Fitting a minibinder to an HMA domain

The surface to be covered lies on an HMA domain-containing protein from Actinomycetota, where two helices and an adjoining loop come together. Glutamates make it acidic, and among them sit leucine, valine and the small residues alanine, serine and glycine. All structures and rankings here come from computed predictions, not from measurements.

The target sequence is: MSTSFVVEEAGCESCAALVRESLEPLGTVESVEIDEAADVSRVVLSGAVTEAEVGAALAEASEGVGHAYRVRPGSWSD

The 83-residue binder starts as: SRRLKRELKRHVEEIKRRLLREYRGKLTSLELEVRDGEPLKVRIRIKVRGEPARPYNFAVEDFGDFEFLENFVEFMVRLRARR

Computed backbone of the complex, before any changes:
């Protein structure tokens, strides 16, 4: 089962790498596509995962790097 | 720019030494290499005890400030050292 969503404040390669690493414990990260102009990363993740779990993982990653990574409201699609 | 490259090289050497000392026992090797080019990049190779080494290659303009490098490595050590 694949889930897709958009991560705000993650429009660069280093941010996308951190997002990918933070989400790997939750499921298989199938892709992370960077949209630099929009300052987001578009993520496809497989596994049984909830928006709340992803939000928590992103919040933990945010504490380490001075960004506020979060799932863009309305972007969650499963 | 030559000035940016020089400052970046100084910074990566400082954080490499500090991180290897601070995380002795968990971080077994850390390579931070400033690579010439347009864009200027930093190659990162992180070896955490019990895990395969992981490489990363980031353009300088993508990570905003040099503190990102230290924070990224610290996060990876915490994430992987408990696996």
């Amino acid at each position: 089962m694949s889930t897709s969503f958009v991560v705000e404040e993650a429009g660069c390669e280093s941010c996308a790498a951190l997002v990918r690493e933070s989400l790997e414990p939750l499921g298989t990260v199938e892709s992370v596509e960077i949209d630099e102009a929009a300052d987001v990363s578009r993520v496809v993740l497989s596994g049984a995962v909830t928006e709340a779990e992803v939000g928590a993982a992103l919040a933990e990653a945010s504490e380490g790097v001075g960004h506020a990574y979060r799932v863009r409201p309305g972007s969650w699609s499963d | 720019s030559r000035r940016l490259k020089r400052e970046l090289k100084r910074h990566v050497e400082e954080i490499k030494r500090r991180l290897l000392r601070e995380y002795r026992g968990k971080l077994t090797s850390l390579e931070l290499e400033v690579r010439d080019g347009e864009p200027l990049k930093v190659r990162i190779r992180i070896k955490v005890r019990g895990e395969p080494a992981r490489p990363y290659n980031f353009a300088v303009e993508d990570f905003g400030d040099f503190e990102f490098l230290e924070n990224f490595v610290e996060f990876m050590v915490r994430l992987r050292a408990r696996r």

On the target, one helix supplies Glu13, Ser14, Ala17, Leu18, Glu21, Ser22 and Glu24, the other supplies Glu60 and Ala61, and the loop contributes Glu63 to Gly66. Every substitution is made in the binder, and each mutant is compared with the parent, the best design so far.

The first mutant has threonine in place of Phe58, on the third strand, and asparagine in place of Met76, on the second helix. The starting design has no reliable placement on the target, so neither old residue has known partners. The mutant ranks worse, and its placement is also uncertain. Losing two hydrophobic side chains may be the cost, though their effects cannot be separated.

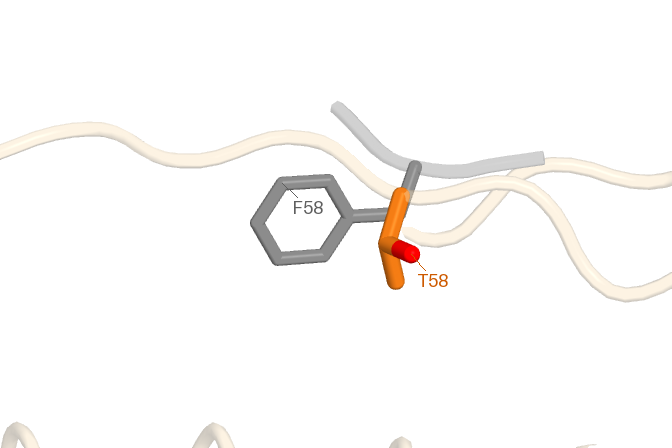
Threonine (orange) in place of Phe58 (gray), with the old binder laid onto the new pose and no target residue (blue when drawn) nearby. Dashes in these pictures mark polar contacts in a single prediction; the text follows the consensus of the predictions, so the two can differ.

Valine in place of Phe75 and histidine in place of Met76 alter neighbors on the second helix, both without assignable contacts. This pair also ranks worse. No dependable pose emerges to show which substitution matters.

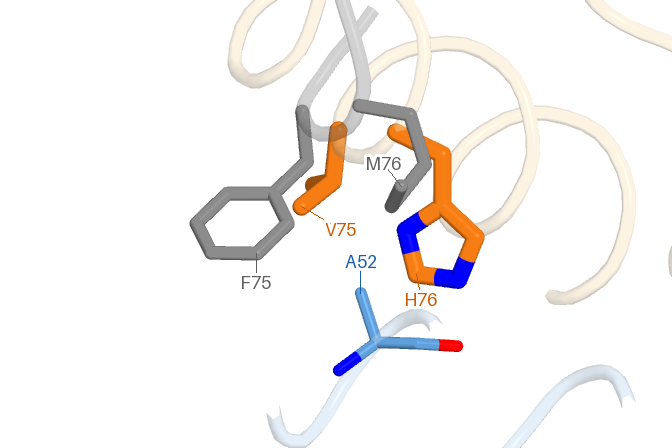
Valine and histidine in place of Phe75 and Met76, near target Ala52, with the old binder overlaid on the new pose.

Glutamate in place of Met76, whose partners remain undefined, is next made alone. The result ranks worse, again without a settled pose. Here the loss belongs to position 76, and a reasonable inference is that a carboxylate is a poor stand-in for a flexible nonpolar chain, particularly against an acidic target.

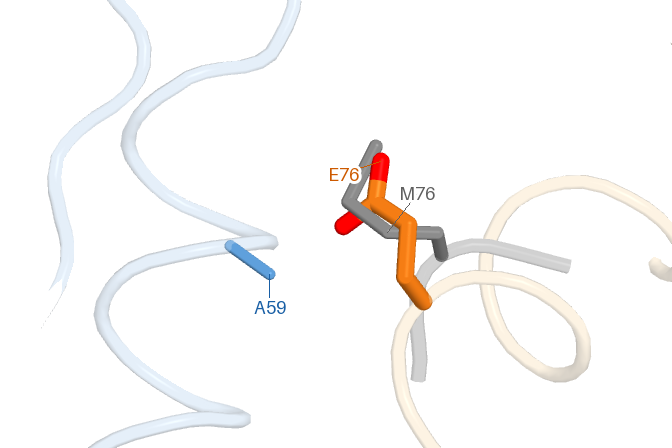
Glutamate in place of Met76, near target Ala59, with the old binder overlaid on the new pose.

Another mutant carries valine in place of Tyr56, on the third strand, and tryptophan in place of Asp62, in a loop. Neither original has established contacts. The ranking is about the same, and the parent stays. Removing one aromatic ring and adding another leaves the binder's placement unresolved.

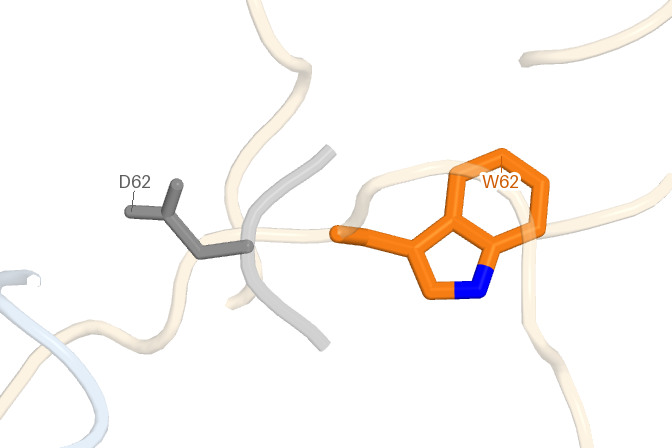
Tryptophan in place of Asp62, with the old binder overlaid on the new pose and no target residue nearby.

Histidine in place of Met76 is now paired with phenylalanine in place of Arg83, at the end of the chain, where contacts are equally unknown. The mutant ranks worse and has no trustworthy pose. Every mutant with a polar or charged residue at position 76 has lost ground, which suggests a shared cause.

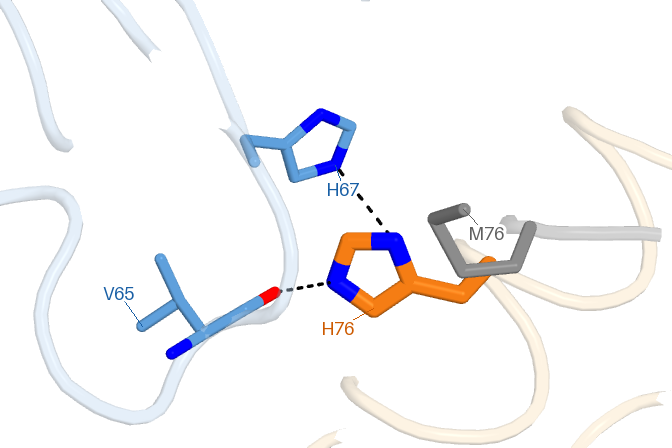
Histidine in place of Met76, near target Val65 and His67, with the old binder overlaid on the new pose.

Tyrosine in place of Phe63 and lysine in place of Met76 change two second-helix residues with undetermined partners. Together they rank worse, with placement still in doubt. Since neutral polar, acidic and basic replacements of Met76 all accompany a decline, lost hydrophobic character is a likelier explanation than any one charge.

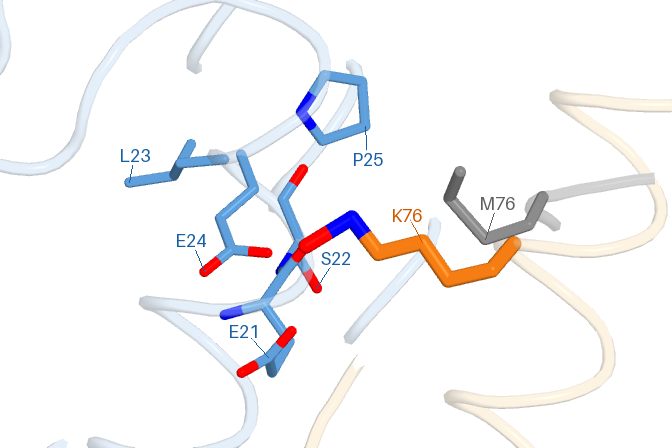
Lysine in place of Met76, near target Glu21 to Pro25, with the old binder overlaid on the new pose.

Isoleucine in place of Val77 adds one carbon to another second-helix residue with no assignable contacts. This mutant ranks far better and becomes the parent. The binder now takes a definite position on the target, yet Ile77 makes no consistent contact there. It may improve packing within the binder and so steady the helix, but the interface contacts do not explain the gain.

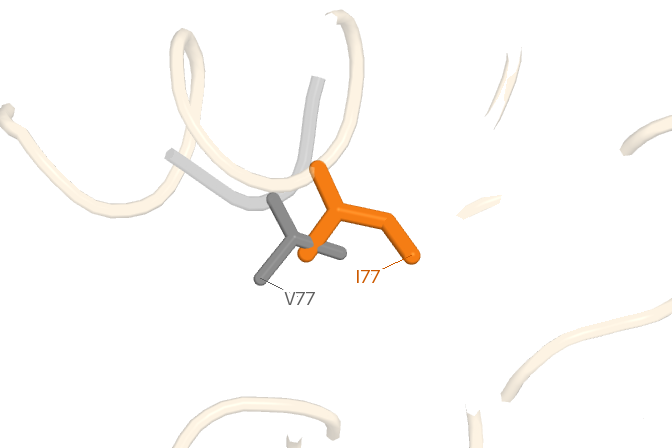
Isoleucine in place of Val77, with no target residue nearby.

On this parent come phenylalanine in place of Leu19, on the first helix, and glutamate in place of Thr28, on the first strand. Neither old residue steadily touches the target. The combination ranks worse. The new side chains also make no lasting contact, but binder Asp62 gains hydrogen bonds to target Ser14 and the backbone of Glu13, while binder Arg83 loses a salt bridge to target Glu24. Added hydrogen bonds need not mean a better design.

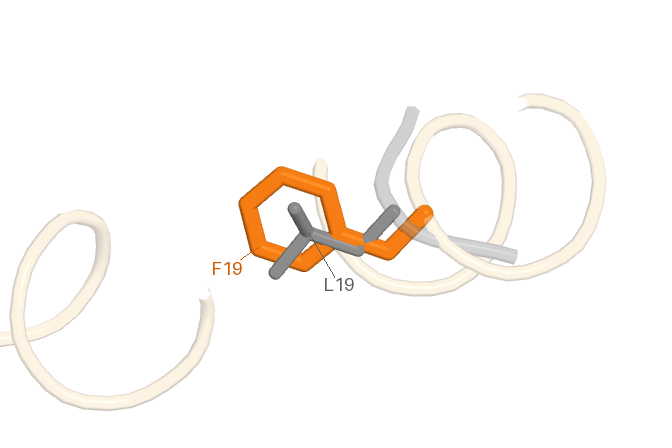
Phenylalanine in place of Leu19 in the double mutant, with no target residue nearby.

Phenylalanine in place of Leu19, which lies outside the interface, is then made by itself. It too ranks worse, so this substitution is enough to cause a decline. Phe19 has no regular target partner, and the contacts offer no explanation; perhaps the ring fits the binder's own fold less well.

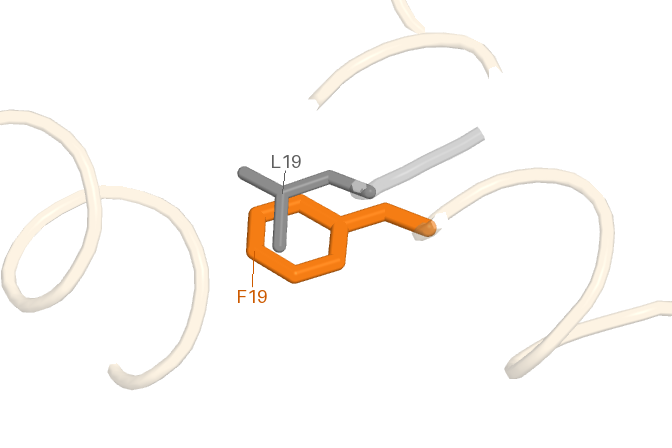
Phenylalanine in place of Leu19 in the single mutant, with no target residue nearby.

The next mutant has tyrosine in place of Asp62, which sits near the like charge of target Glu13, and alanine in place of Asn71, a second-helix residue resting against target Val65. It ranks far worse. Ala71 still meets Val65, but Tyr62 finds no stable partner. Binder Phe58 loses its packing with target Glu13 and Ala17, and binder Phe63 leaves target Ser14. These losses plausibly outweigh any relief of charge repulsion.

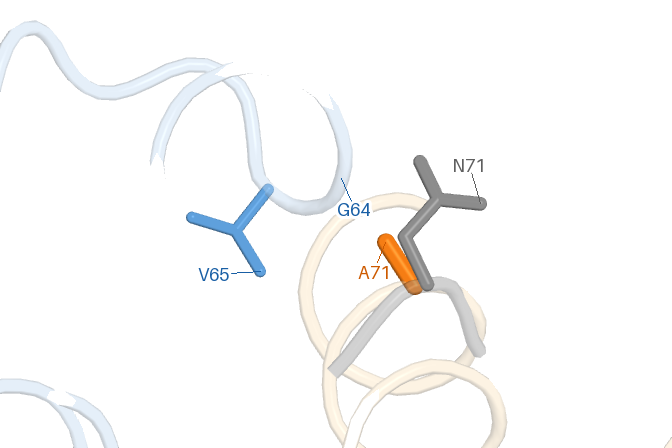
Alanine in place of Asn71, beside target Gly64 and Val65.

Glutamate in place of Phe63 and lysine in place of Phe75 exchange two rings for charges. In the parent, Phe63 lies against target Ser14, and Phe75 against target Leu18, Glu60 and Ala61. The mutant ranks better, and both substitutions are carried forward. Binder Glu63 has no steady target contact, whereas Lys75 lies along target Leu18, Ala61, Glu63 and Val65 and hydrogen-bonds to the backbone of target Glu60 and Glu63.

Lysine seems suited to this spot because its hydrocarbon stem can cover nonpolar groups while its amino group reaches carbonyls at the end of a helix. Credit remains shared, however, and other contacts shift too. Binder Asn57 gains a hydrogen bond to target Glu13, binder Phe68 reaches target Gly66, and binder Asp62 no longer lies close to Glu13, while binder Phe58 gives up target Glu13 and Ala17.

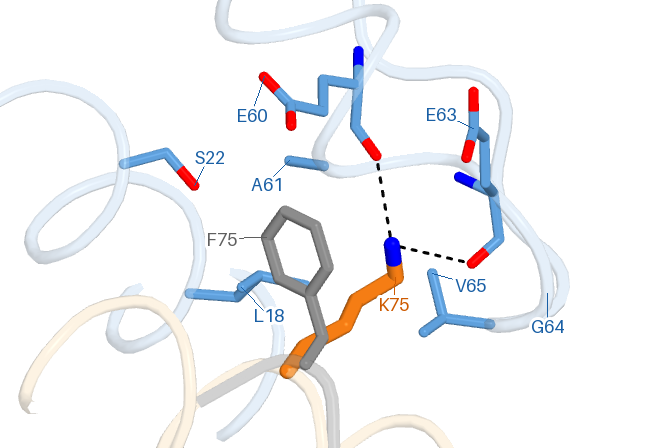
Lysine in place of Phe75, among target residues including Leu18, Glu60, Ala61, Glu63 and Val65.

On the third strand, lysine in place of Asn57 accompanies leucine in place of Phe58. Asn57 packs against and hydrogen-bonds to target Glu13, and Phe58 covers target Ser14. The ranking is far worse. Despite its complementary charge, Lys57 holds no target contact, and Leu58 only grazes Ser14. Packing is also lost between binder Tyr56 and target Glu21, and at target Glu63 and Gly66, although new contacts form elsewhere. Fit along this strand apparently matters more than opposite charge.

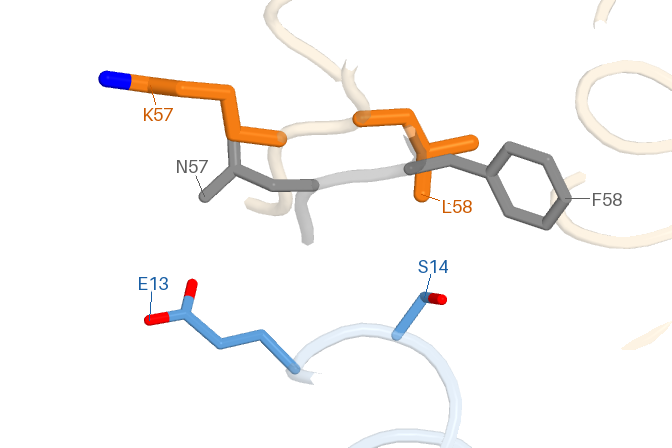
Lysine and leucine in place of Asn57 and Phe58, beside target Glu13 and Ser14.

Tyrosine in place of Phe58, over target Ser14, is combined with aspartate in place of Leu79, which reaches from the second helix to target Glu21 and Ser22. This mutant ranks worse. Tyr58 keeps the Ser14 contact, but Asp79 retains only Glu21. Binder Arg54 loses its salt bridges to target Glu21 and Glu24, and binder Tyr56 its hydrogen bond to Glu21. A carboxylate beside Glu21 probably disturbs this network, though the aspartate is not tested alone.

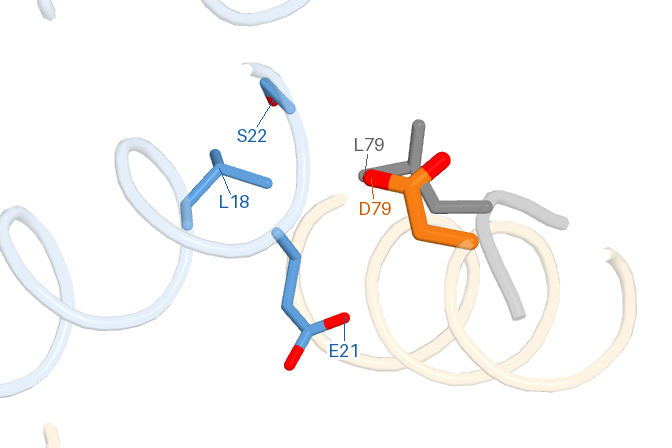
Aspartate in place of Leu79, beside target Leu18, Glu21 and Ser22.

Glutamate in place of Pro52 changes a loop residue with no persistent target contact. The ranking is essentially unchanged, and the parent is kept. Glu52 likewise stays clear of the target, which may be why its charge is tolerated.

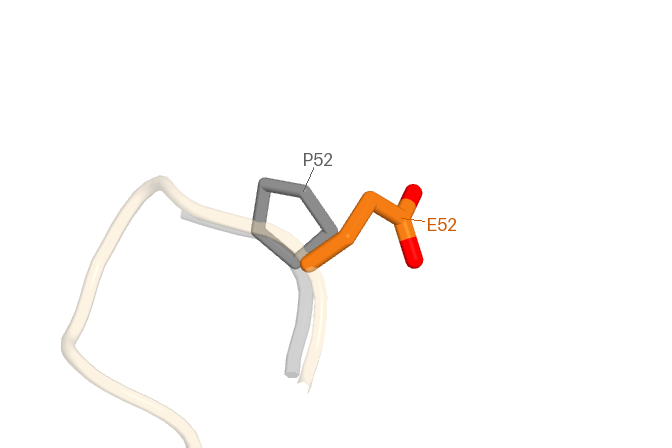
Glutamate in place of Pro52, with no target residue nearby.

The second helix next receives serine in place of Asn71 and leucine in place of Arg80. Asn71 now rests on target Gly64 and hydrogen-bonds to its backbone, while Arg80 only brushes target Glu21. The mutant ranks about level with the parent and is not retained. Ser71 meets target Val65, and Leu80 remains marginal. Binder Phe68 gains target Ser14, Cys15 and His67, perhaps offsetting the lost links from binder Asn57 to target Glu13 and from binder Arg54 to target Glu24.

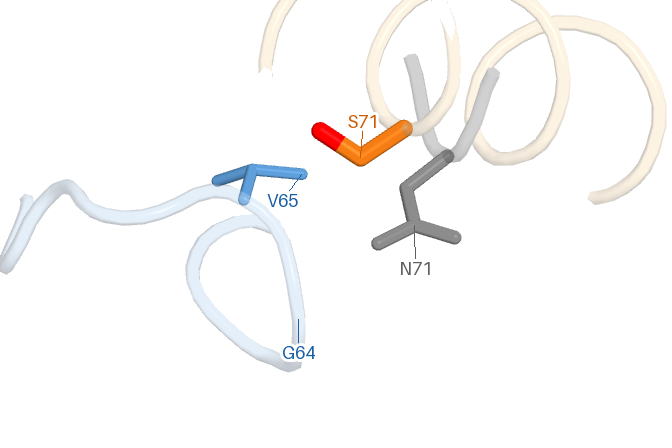
Serine in place of Asn71, beside target Gly64 and Val65.

Arginine in place of Lys41 preserves the charge of a second-strand residue that just reaches target Glu13. Mutant and parent rank much alike, so lysine stays. Arg41 has no regular target contact, consistent with a peripheral position that contributes little.

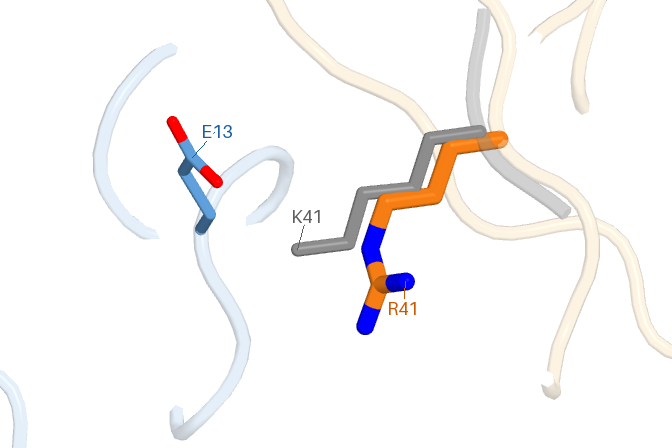
Arginine in place of Lys41, near target Glu13.

Valine in place of Arg80 shortens a side chain that skims target Glu21. There is no appreciable change in rank, and the parent stands. Val80 touches Glu21 just as lightly. Binder Arg54 loses its salt bridge to target Glu24 and binder Tyr56 its packing against Glu21, apparently at little net cost.

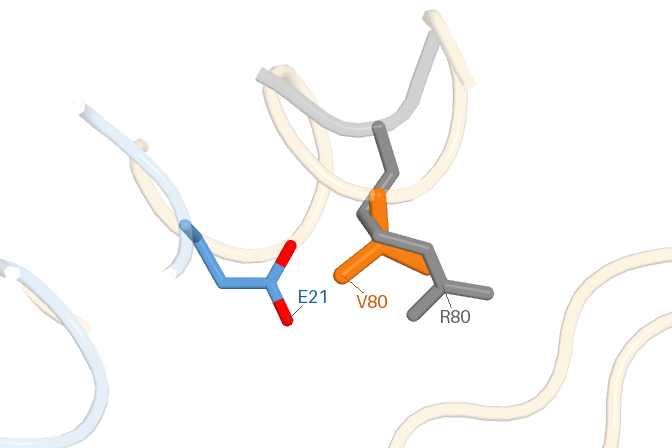
Valine in place of Arg80, near target Glu21.

Aspartate in place of Pro55, a third-strand residue without a steady target partner, is joined by leucine in place of Arg80, at the fringe of target Glu21. The pair ranks better and is adopted. Asp55 makes no lasting contact and Leu80 scarcely reaches Glu21, while binder Phe68 gains target Gly64 and binder Arg54 loses target Glu24. These contacts do not clearly explain the gain. The earlier neutral results at position 80 point toward Asp55 or the combination, but Asp55 is never tested alone.

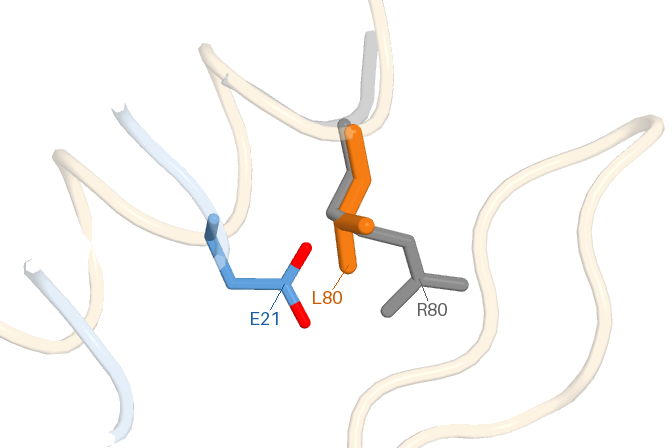
Leucine in place of Arg80, near target Glu21.

This mutant is the best design overall. It carries Asp55, Glu63, Lys75, Ile77 and Leu80, ranks far better than the start, and has a confidently predicted interface.

Its sequence is: SRRLKRELKRHVEEIKRRLLREYRGKLTSLELEVRDGEPLKVRIRIKVRGEPARDYNFAVEDEGDFEFLENFVEKMIRLLARR

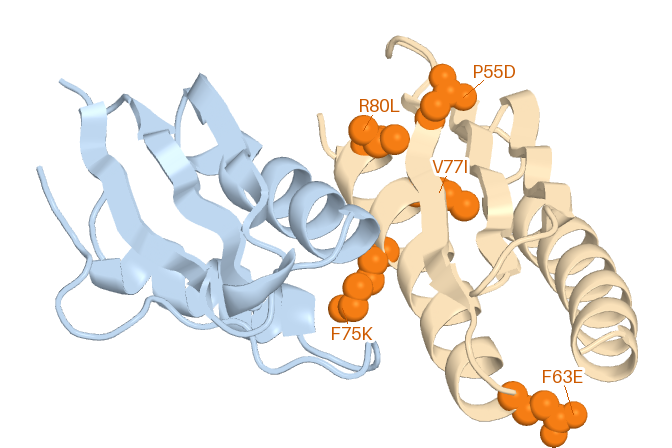
The final complex, with the target pale blue, the binder pale orange and the side chains that differ from the start as orange spheres.

Against this target, the predictions favor a hydrophobic helix face bordered by polar contacts. Binder Phe68 covers the target loop from Gly64 to Gly66, and binder Phe72, Met76 and Leu79 cover the target helix from Ser14 to Ser22. Lysine suits position 75, at least alongside binder Glu63, offering both packing and backbone hydrogen bonds. On the binder's third strand, the favored arrangement is aromatic Tyr56 over target Ala17 and Glu21, the amide of Asn57 at target Glu13, and aromatic Phe58 over target Ser14. Binder Arg54 and Arg83 pair with target Glu21, and binder Arg82 with target Glu60, although their individual contributions are untested.

Away from the interface, the predictions favor isoleucine over valine at binder position 77 and leucine over phenylalanine at 19. They disfavor polar or charged replacements for Met76 and, on the evidence of paired substitutions, an acid at 79, lysine and leucine together at 57 and 58, and tyrosine and alanine together at 62 and 71.